The target was an N-acetyltransferase domain-containing protein from a marine metagenome. Its site consisted mostly of loops, bordered by strand and helix residues, and the binder was a nanobody (VHH) of 117 residues.

Target sequence: MNMELKPVTVDDAEFLFDLLKQREGTVNISHKSLPDWKEHIQYVKKHDYQSWDIIWVENTRIGNIYLTKNNEIGIFIDKKFQFHGYGSKALEEFMKKNGKKRYLANINPTNYKSIQFFGKHGFTHIQNTYHKKID

Starting design: QVQLVESGGGLVQAGDSLRLSCAASGRTSSILPMGWFRQAPGKERERVASIWVASGNADYADSVKGRFTISRDNAKRTLYLQMNTLKPEDTAVYYCAAVLRYSGEYWGQGTQVTVSS

Co-folded model of the target and the binder:
């Protein structure tokens, strides 16, 4: 598998927007609803991530992977490629590239695929986060 | 639009070989990777092998490496899976799938492979 992780640029914004549309409803609690295009472009230009890469295979964008300031990994593979094992390879290469001693993943408790995925890669559950809305 | 039709499944003994075929028709020029997937009763569908049409680069699940070979005849627009040294645990419905550049993914109807001990 000939995979490359390339830093996000504004040229990737349309692809990233499509990925956001696909994952709506399964994102972790830190993600807001789908932004409008102008907001999305500004976020791509001025993001706060330590690292944000597009996953490329065979000159095709497959998905994206990022690392927050708190060493939290997020990854999303385009739905049409999800059964091809690209997520596992990308995660391993990304962690090796970034060289941290510990990585976190924030996972919605109903996202069983992500729980299984990260568990398969040695991530273990450390805490639950609860919210309370105040009217 | 792409249609995928699998063939070549059947009942065989452990240790036997079998070759699956997947004929692709319709707008096949935009296919990026193709692959074979399988689903055993009570199990989730899993990837067996995949191949990128333009490069010929192939990848395999660990459980089938060294026993199965994926290939494609571009002229016939047909994907193959050569399955050697079959085991009872290879018993499943085998599906062919393709991903198109400007569209989604397409699946065949599946072909049953049963390996008796």
């Amino acid at each position: 598998m000939n995979m490359e992780l390339k830093p996000v640029t504004v040229d990737d914004a349309e692809f990233l927007f499509d990925l956001l549309k696909q994952r709506e409803g399964t994102v972790n609690i830190s993600h807001k609803s789908l932004p409008d295009w102008k907001e999305h472009i500004q976020y791509v230009k001025k993001h706060d991530y330590q690292s944000w890469d597009i996953i490329w295979v065979e000159n095709t964008r497959i998905g994206n992977i990022y690392l927050t300031k708190n060493n939290e990994i997020g990854i999303f593979i385009d739905k049409k490629f999800q059964f091809h094992g690209y997520g596992s390879k990308a995660l391993e290469e990304f962690m090796k590239k970034n060289g941290k001693k510990r990585y976190l993943a924030n996972i919605n408790p109903t996202n069983y695929k992500s729980i299984q995925f990260f568990g398969k890669h040695g991530f273990t559950h450390i805490q639950n986060t609860y919210h309370k809305k105040i009217d | 639009q792409v249609q995928l039709v699998e063939s070549g499944g059947g009942l065989v003994q452990a240790g036997d070989s079998l070759r699956l075929s997947c004929a692709a028709s319709g707008r096949t020029s935009s296919i990026l990777p193709m692959g074979w997937f399988r689903q055993a009763p009570g199990k989730e569908r899993e990837r067996v092998a995949s191949i990128w049409v333009a490069s010929g680069n192939a990848d395999y699940a660990d459980s089938v490496k060294g026993r199965f070979t994926i290939s494609r005849d571009n002229a016939k627009r047909t994907l193959y899976l050569q399955m050697n040294t079959l085991k009872p645990e290879d018993t499943a419905v085998y599906y062919c799938a393709a991903v198109l550049r400007y569209s989604g993914e397409y699946w065949g109807q599946g072909t049953q492979v049963t390996v008796s001990s």

Residues are numbered sequentially along each chain, not by an antibody scheme. All structures and outcomes here were predicted rather than measured, and real binding may differ.

In the starting model, Trp52 in the binder's CDR2 lay against target Val57, Glu58, Thr60, Ile62 and Phe81, while its neighbors Ser55 and Asn57 hydrogen-bonded to Glu58. The target loop from Lys80 to His84 met CDR1 at Phe81, CDR3 at Lys80 and Phe81, and the framework at Phe83 and His84.

Round 1 tried L32I in CDR1, and the variant showed much poorer predicted binding than the starting design. Binder Leu32 had only grazed target Thr60 and Phe81, yet with isoleucine the complex could not be modelled reliably. The mutation kept the size and hydrophobicity of the side chain and moved its branch closer to the backbone. The contacts did not explain so large a loss.

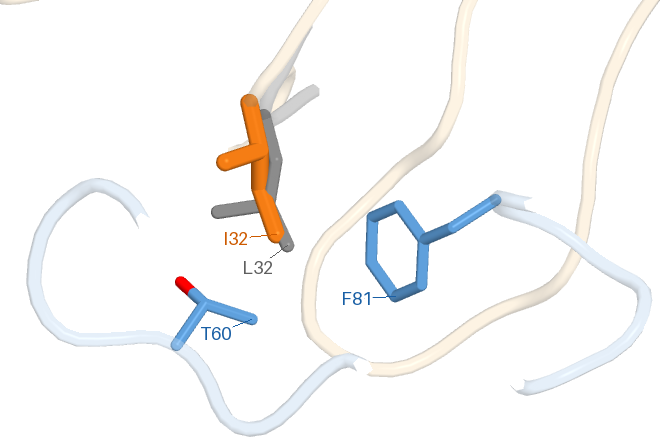
L32I beside target Thr60 and Phe81, with the old side chain in gray, the new one in orange and target residues in blue. In every panel, a dashed line is a polar contact in that particular model; the discussion ignores those that don't recur across predictions.

For the S55Q variant of round 2, predicted affinity fell sharply relative to the working design, still the starting sequence. Ser55 in CDR2 had hydrogen-bonded to target Glu58, and the variant found no dependable placement. Glutamine can also donate a hydrogen bond, but it may have been too long for the spacing that suited serine.

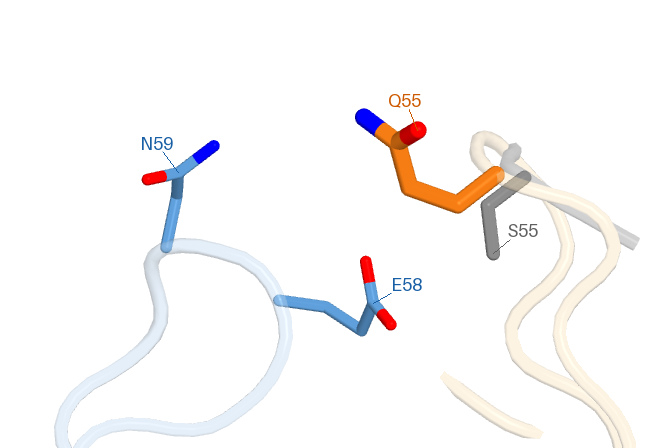
S55Q with target Glu58 and Asn59.

Round 3 introduced S50R, and in silico affinity declined steeply relative to the working design. Ser50 in CDR2 had sat just within reach of target His84. With arginine, no credible complex emerged, suggesting that a long, positively charged side chain was poorly accommodated beside that histidine.

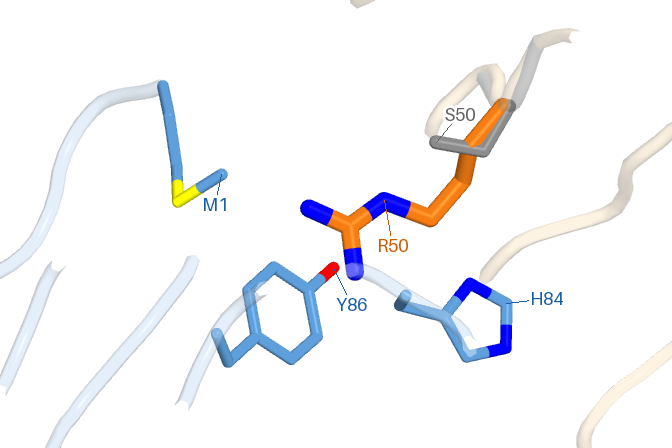
S50R overlaid on the earlier design's pose, with target Met1, His84 and Tyr86.

Relative to the working design, P33L in round 4 was predicted to favor complex formation. Pro33 in CDR1 had rested on target Phe81, and leucine kept that contact while also reaching His84. In CDR3, the backbones of Leu100 and Arg101 gained hydrogen bonds to target Lys80. The longer aliphatic side chain probably filled the space by the target's rings better and helped seat the neighboring loop. P33L was carried forward.

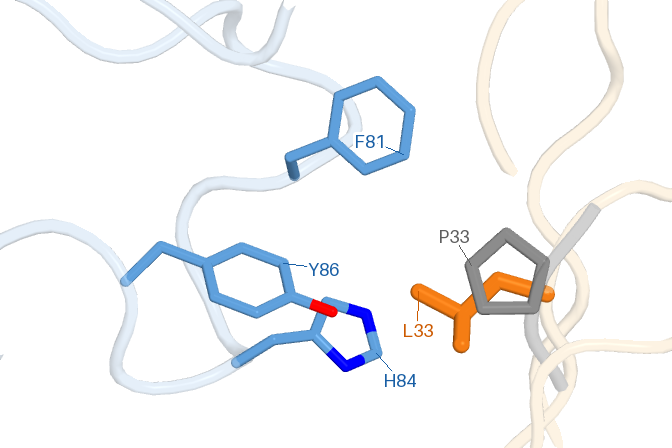
P33L with target Phe81, His84 and Tyr86.

In round 5, the binder with E105W was a weaker predicted hit than the working design. Glu105 in CDR3 had leaned on target Lys80; tryptophan hydrogen-bonded to the Lys80 backbone and lay against His84. Other contacts appeared, including hydrogen bonds from binder Arg47 to the target's Phe83 backbone and from binder Ser50 to target His84. However, framework Phe37 came away from target Phe83 and His84, and binder Trp52 from target Ile62. The bulky indole may have displaced packing worth more than it added.

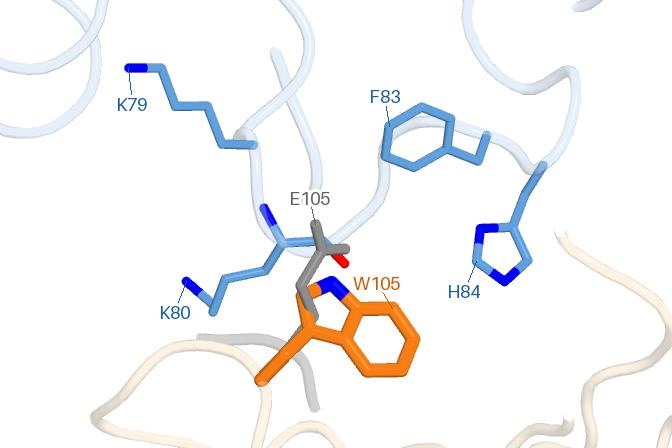
E105W with target Lys79, Lys80, Phe83 and His84.

The L33H variant of round 6 showed far poorer modelled binding. Binder Leu33 had spanned target Phe81 and His84, whereas histidine touched only His84. The CDR3 backbone also lost its hydrogen bonds from Leu100, Arg101 and Ser103 to target Lys80. A flat, polar ring was apparently a poor substitute for leucine against the hydrophobic Phe81.

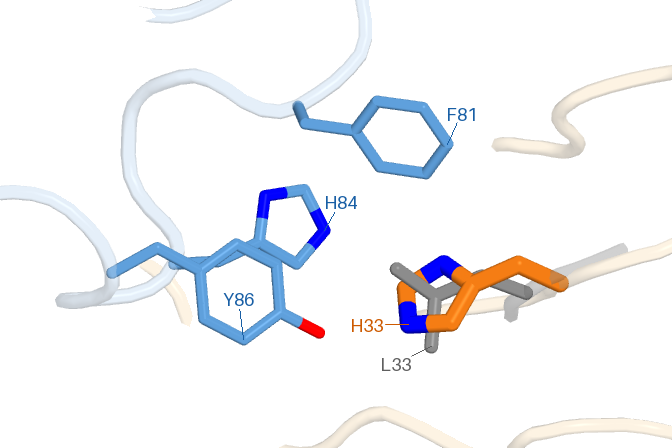
L33H with target Phe81, His84 and Tyr86.

For W52I in round 7, computed affinity fell far below that of the working design. Binder Trp52 had covered target Val57, Glu58, Thr60, Ile62 and Phe81 and hydrogen-bonded to Tyr86. The variant could not be placed with any certainty. Isoleucine is hydrophobic too, but lacks the broad face and ring NH of an indole, which this patch probably needed.

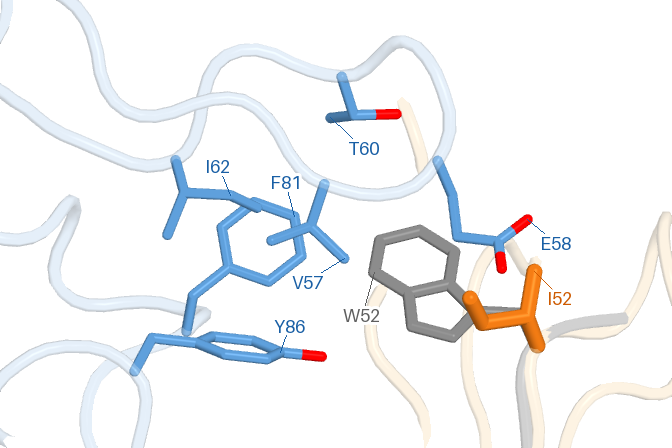
W52I overlaid on the earlier design's pose, with target Val57, Glu58, Thr60, Ile62, Phe81 and Tyr86.

Round 8 made V99P in CDR3, and in silico affinity declined. Valine had contacted target Lys80 and Phe81, but proline kept only Lys80. The backbone bonds from binder Leu100 and Ser103 to target Lys80 disappeared, as did the contact of binder Trp52 with target Ile62. New contacts from binder Leu32, Leu33 and Ser50 did not compensate. Proline's constrained backbone may have bent CDR3 out of its preferred shape.

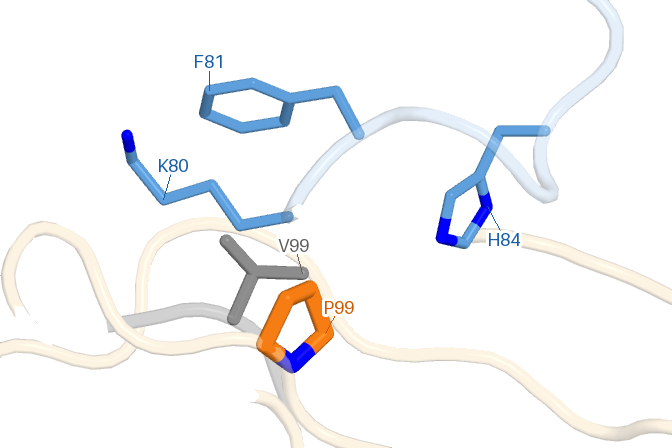
V99P with target Lys80, Phe81 and His84.

Relative to the working design, L33F in round 9 was predicted to strongly disfavor complex formation. Like histidine at this CDR1 position, phenylalanine kept target His84 and lost Phe81. Binder Phe37 also left target Phe83, and binder Leu100 and Arg101 lost their backbone bonds to target Lys80. Since a nonpolar ring also fared badly, shape seemed a likelier problem than polarity alone.

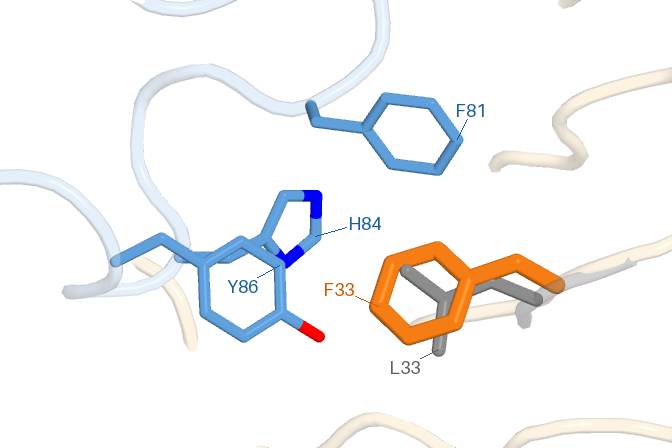
L33F with target Phe81, His84 and Tyr86.

In round 10, the binder with W52A and E105D was a much weaker predicted hit. Alanine removed the CDR2 indole that had covered the target patch around Ile62, and aspartate shortened the CDR3 side chain lying on target Lys80. No reliable complex was obtained. Losing tryptophan was a plausible cause given W52I, but the effects of the two mutations could not be separated.

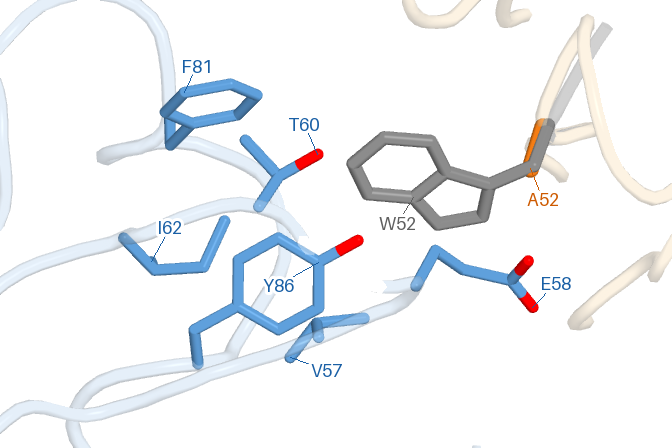
W52A overlaid on the earlier design's pose, with target Val57, Glu58, Thr60, Ile62, Phe81 and Tyr86.

Round 11 paired V99T with E105Q in CDR3, and the variant showed better predicted binding. Threonine, similar in shape to valine, preserved the packing against target Lys80 and Phe81 and added a hydrogen bond to the Lys80 backbone. Glutamine lay against Lys80 as glutamate had, without the charge. Binder Trp52 gained packing on target Tyr86, while binder Leu100 lost its backbone bond to target Lys80. This round could not credit either mutation alone, and both joined P33L in the working design.

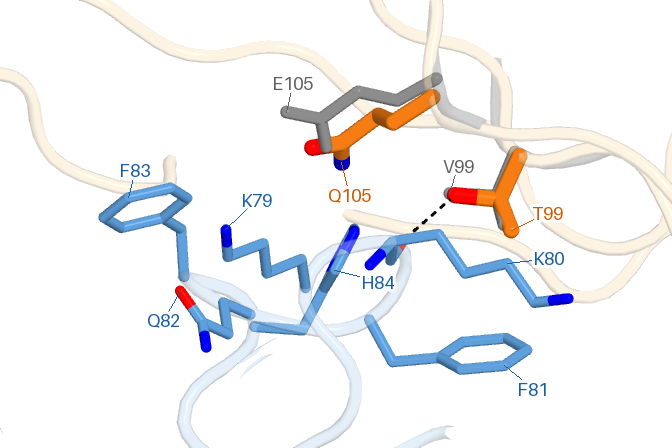
V99T and E105Q with the target loop from Lys79 to His84.

For the variant with L32Y and L33G in round 12, expected affinity fell steeply, and its position on the target was uncertain. In CDR1, tyrosine put a large ring where leucine had skimmed target Thr60 and Phe81, and glycine removed the side chain spanning Phe81 and His84. Added bulk, lost packing or a looser loop could each have contributed.

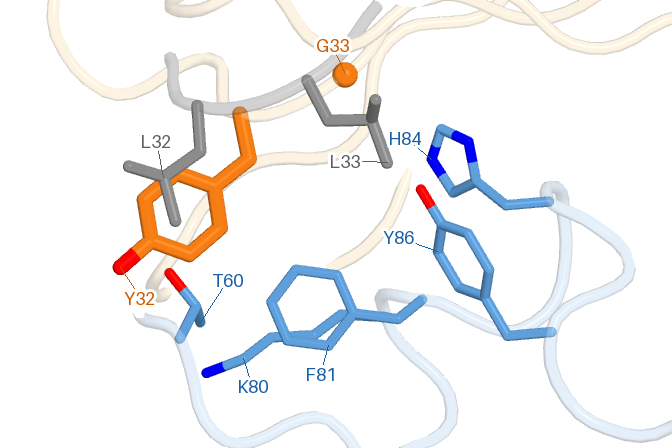
L32Y and L33G with target Thr60, Lys80, Phe81, His84 and Tyr86.

Round 13 combined L32N and S55Y, and in silico affinity declined sharply. Asparagine made the CDR1 position near target Phe81 polar, while tyrosine replaced the small CDR2 serine bonded to target Glu58. No trustworthy arrangement was found. The result was consistent with a need for a small residue at binder position 55, though it did not isolate that mutation.

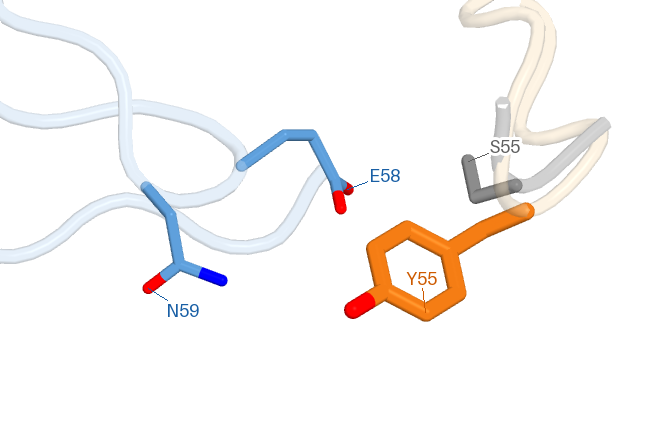
S55Y with target Glu58 and Asn59.

Relative to the working design, L32K with G104L in round 14 was predicted to greatly disfavor complex formation. Binder Leu32 had made only glancing contact with target Thr60 and Phe81, as had Gly104 in CDR3 with target Lys80. The variant gave no dependable structure to inspect. A charge beside Phe81 or the loss of glycine's backbone freedom might have been responsible.

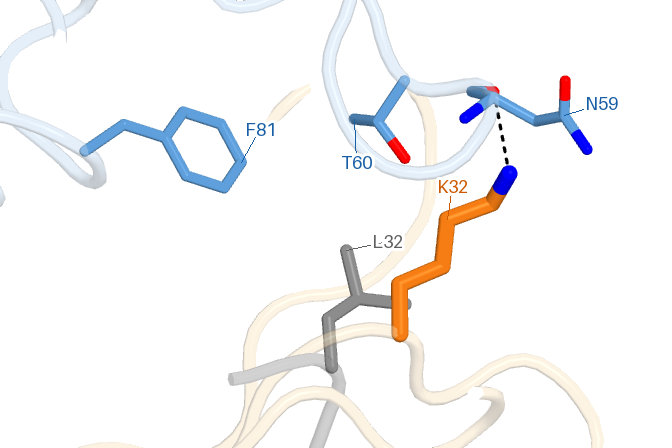
L32K with target Asn59, Thr60 and Phe81.

In round 15, the binder with L32I was a stronger predicted hit than the working design. Where leucine in CDR1 had merely brushed target Thr60 and Phe81, isoleucine settled against Phe81. Binder Ser50 gained a hydrogen bond to target His84, and binder Arg101 lost its backbone bond to target Lys80. The same mutation had fared very badly in round 1, so its value appeared to depend on one or more of P33L, V99T and E105Q. This time L32I was kept.

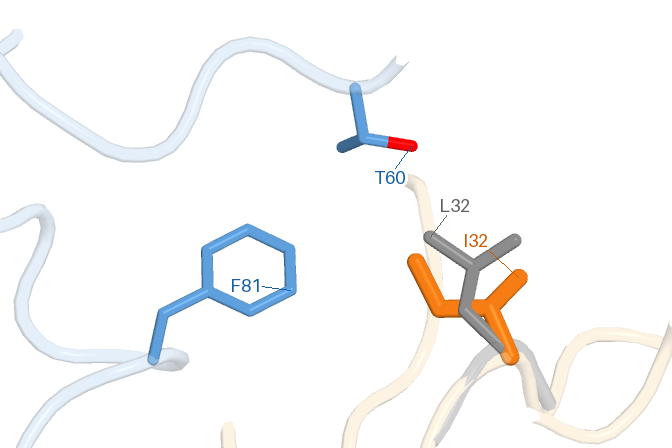
L32I with target Thr60 and Phe81.

The L33Y variant of round 16 showed much poorer computed binding. Tyrosine in CDR1 contacted target Phe81 and Phe83 instead of Phe81 and His84, and the binder shifted on the target. In the framework, Arg47 gained contact with target Phe83 while Phe37 lost target His84. As with histidine and phenylalanine, an aromatic ring seemed not to fit the space that leucine filled.

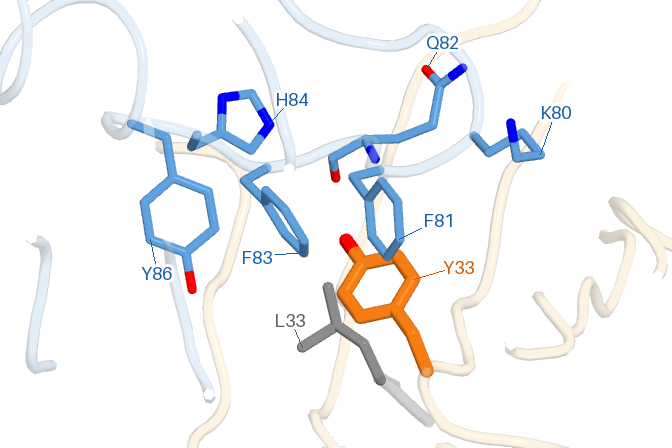
L33Y with target Lys80, Phe81, Gln82, Phe83, His84 and Tyr86.

For S50D in round 17, predicted affinity rose relative to the working design. Ser50 in CDR2 had by then been hydrogen-bonded to target His84, and aspartate kept that bond while also packing against the histidine. Binder Trp52 lost its packing on target Tyr86. A short carboxylate is a good acceptor for an imidazole NH, which may explain why it suited a position where arginine had not. S50D entered the working design.

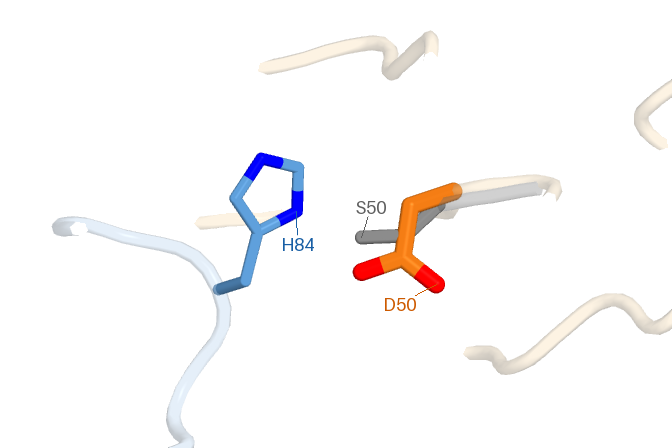
S50D with target His84.

Round 18 tested the reversion Q105E, and in silico affinity declined. In the working design, Gln105 in CDR3 lay against target Lys80 and hydrogen-bonded to the backbone of Gln82. Glutamate retained only the Lys80 contact. An amide can donate a hydrogen bond to a backbone carbonyl and a carboxylate cannot, which probably mattered more than any attraction to the lysine. This single change supported a contribution from binder Gln105 itself, and it was retained.

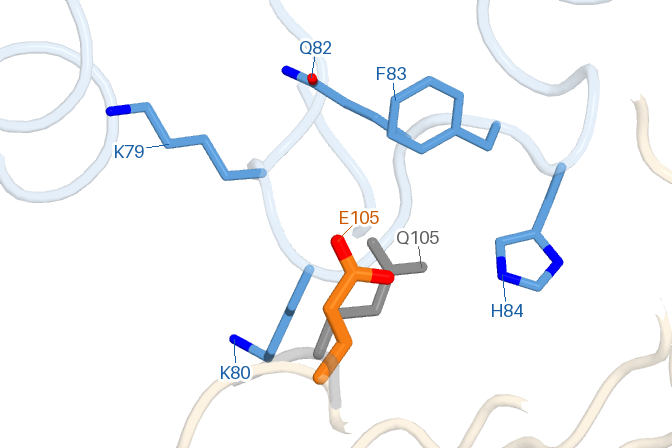
Q105E with target Lys79, Lys80, Gln82, Phe83 and His84.

The best design overall came from round 17 and carried L32I, P33L, S50D, V99T and E105Q. It was predicted to bind far better than the starting design, and its interface was modelled with confidence.

Final design: QVQLVESGGGLVQAGDSLRLSCAASGRTSSIILMGWFRQAPGKERERVADIWVASGNADYADSVKGRFTISRDNAKRTLYLQMNTLKPEDTAVYYCAATLRYSGQYWGQGTQVTVSS

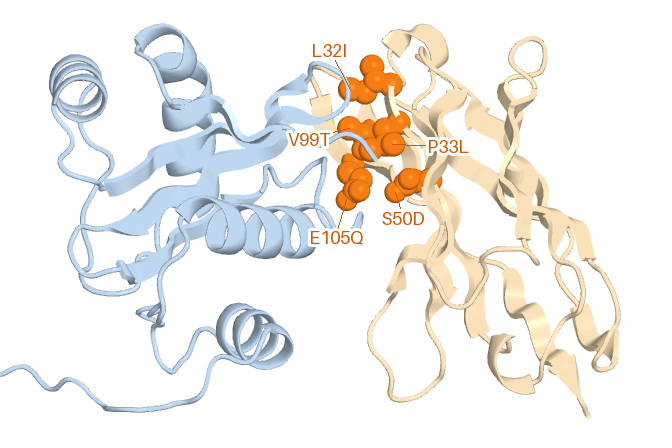
The whole final complex, with the target in pale blue, the binder in pale orange and side chains that differ from the start as orange spheres.

Taken together, the predictions favored a binder with tryptophan at position 52, covering the target patch around Val57, Thr60, Ile62 and Phe81 and hydrogen-bonding to Tyr86. Beside it, the small polar Ser55 and Asn57 of the binder engaged target Glu58. CDR1 did best with branched aliphatic residues: leucine at 33 against target Phe81 and His84 and, once the earlier gains were in place, isoleucine at 32 against Phe81.

Around that core, the predictions favored compact polar partners for the target loop: binder Asp50 for target His84, and the neutral donors Thr99 and Gln105 in CDR3 for the backbones of target Lys80 and Gln82, although threonine was never tested alone. The framework also took part, with Phe37, Arg47 and Trp107 gathered around target Phe83 and His84, and binder Glu44 bonded to target Gln116. Those binder positions, like Asn57, were never varied.

The changes to avoid, by these predictions, were replacing binder Trp52, putting an aromatic ring at 33, placing long side chains at 50 or 55, introducing proline at 99, and using tryptophan or glutamate at 105. Additional contacts did not ensure a better prediction, particularly when existing packing on target Phe81, Phe83 or His84 was lost.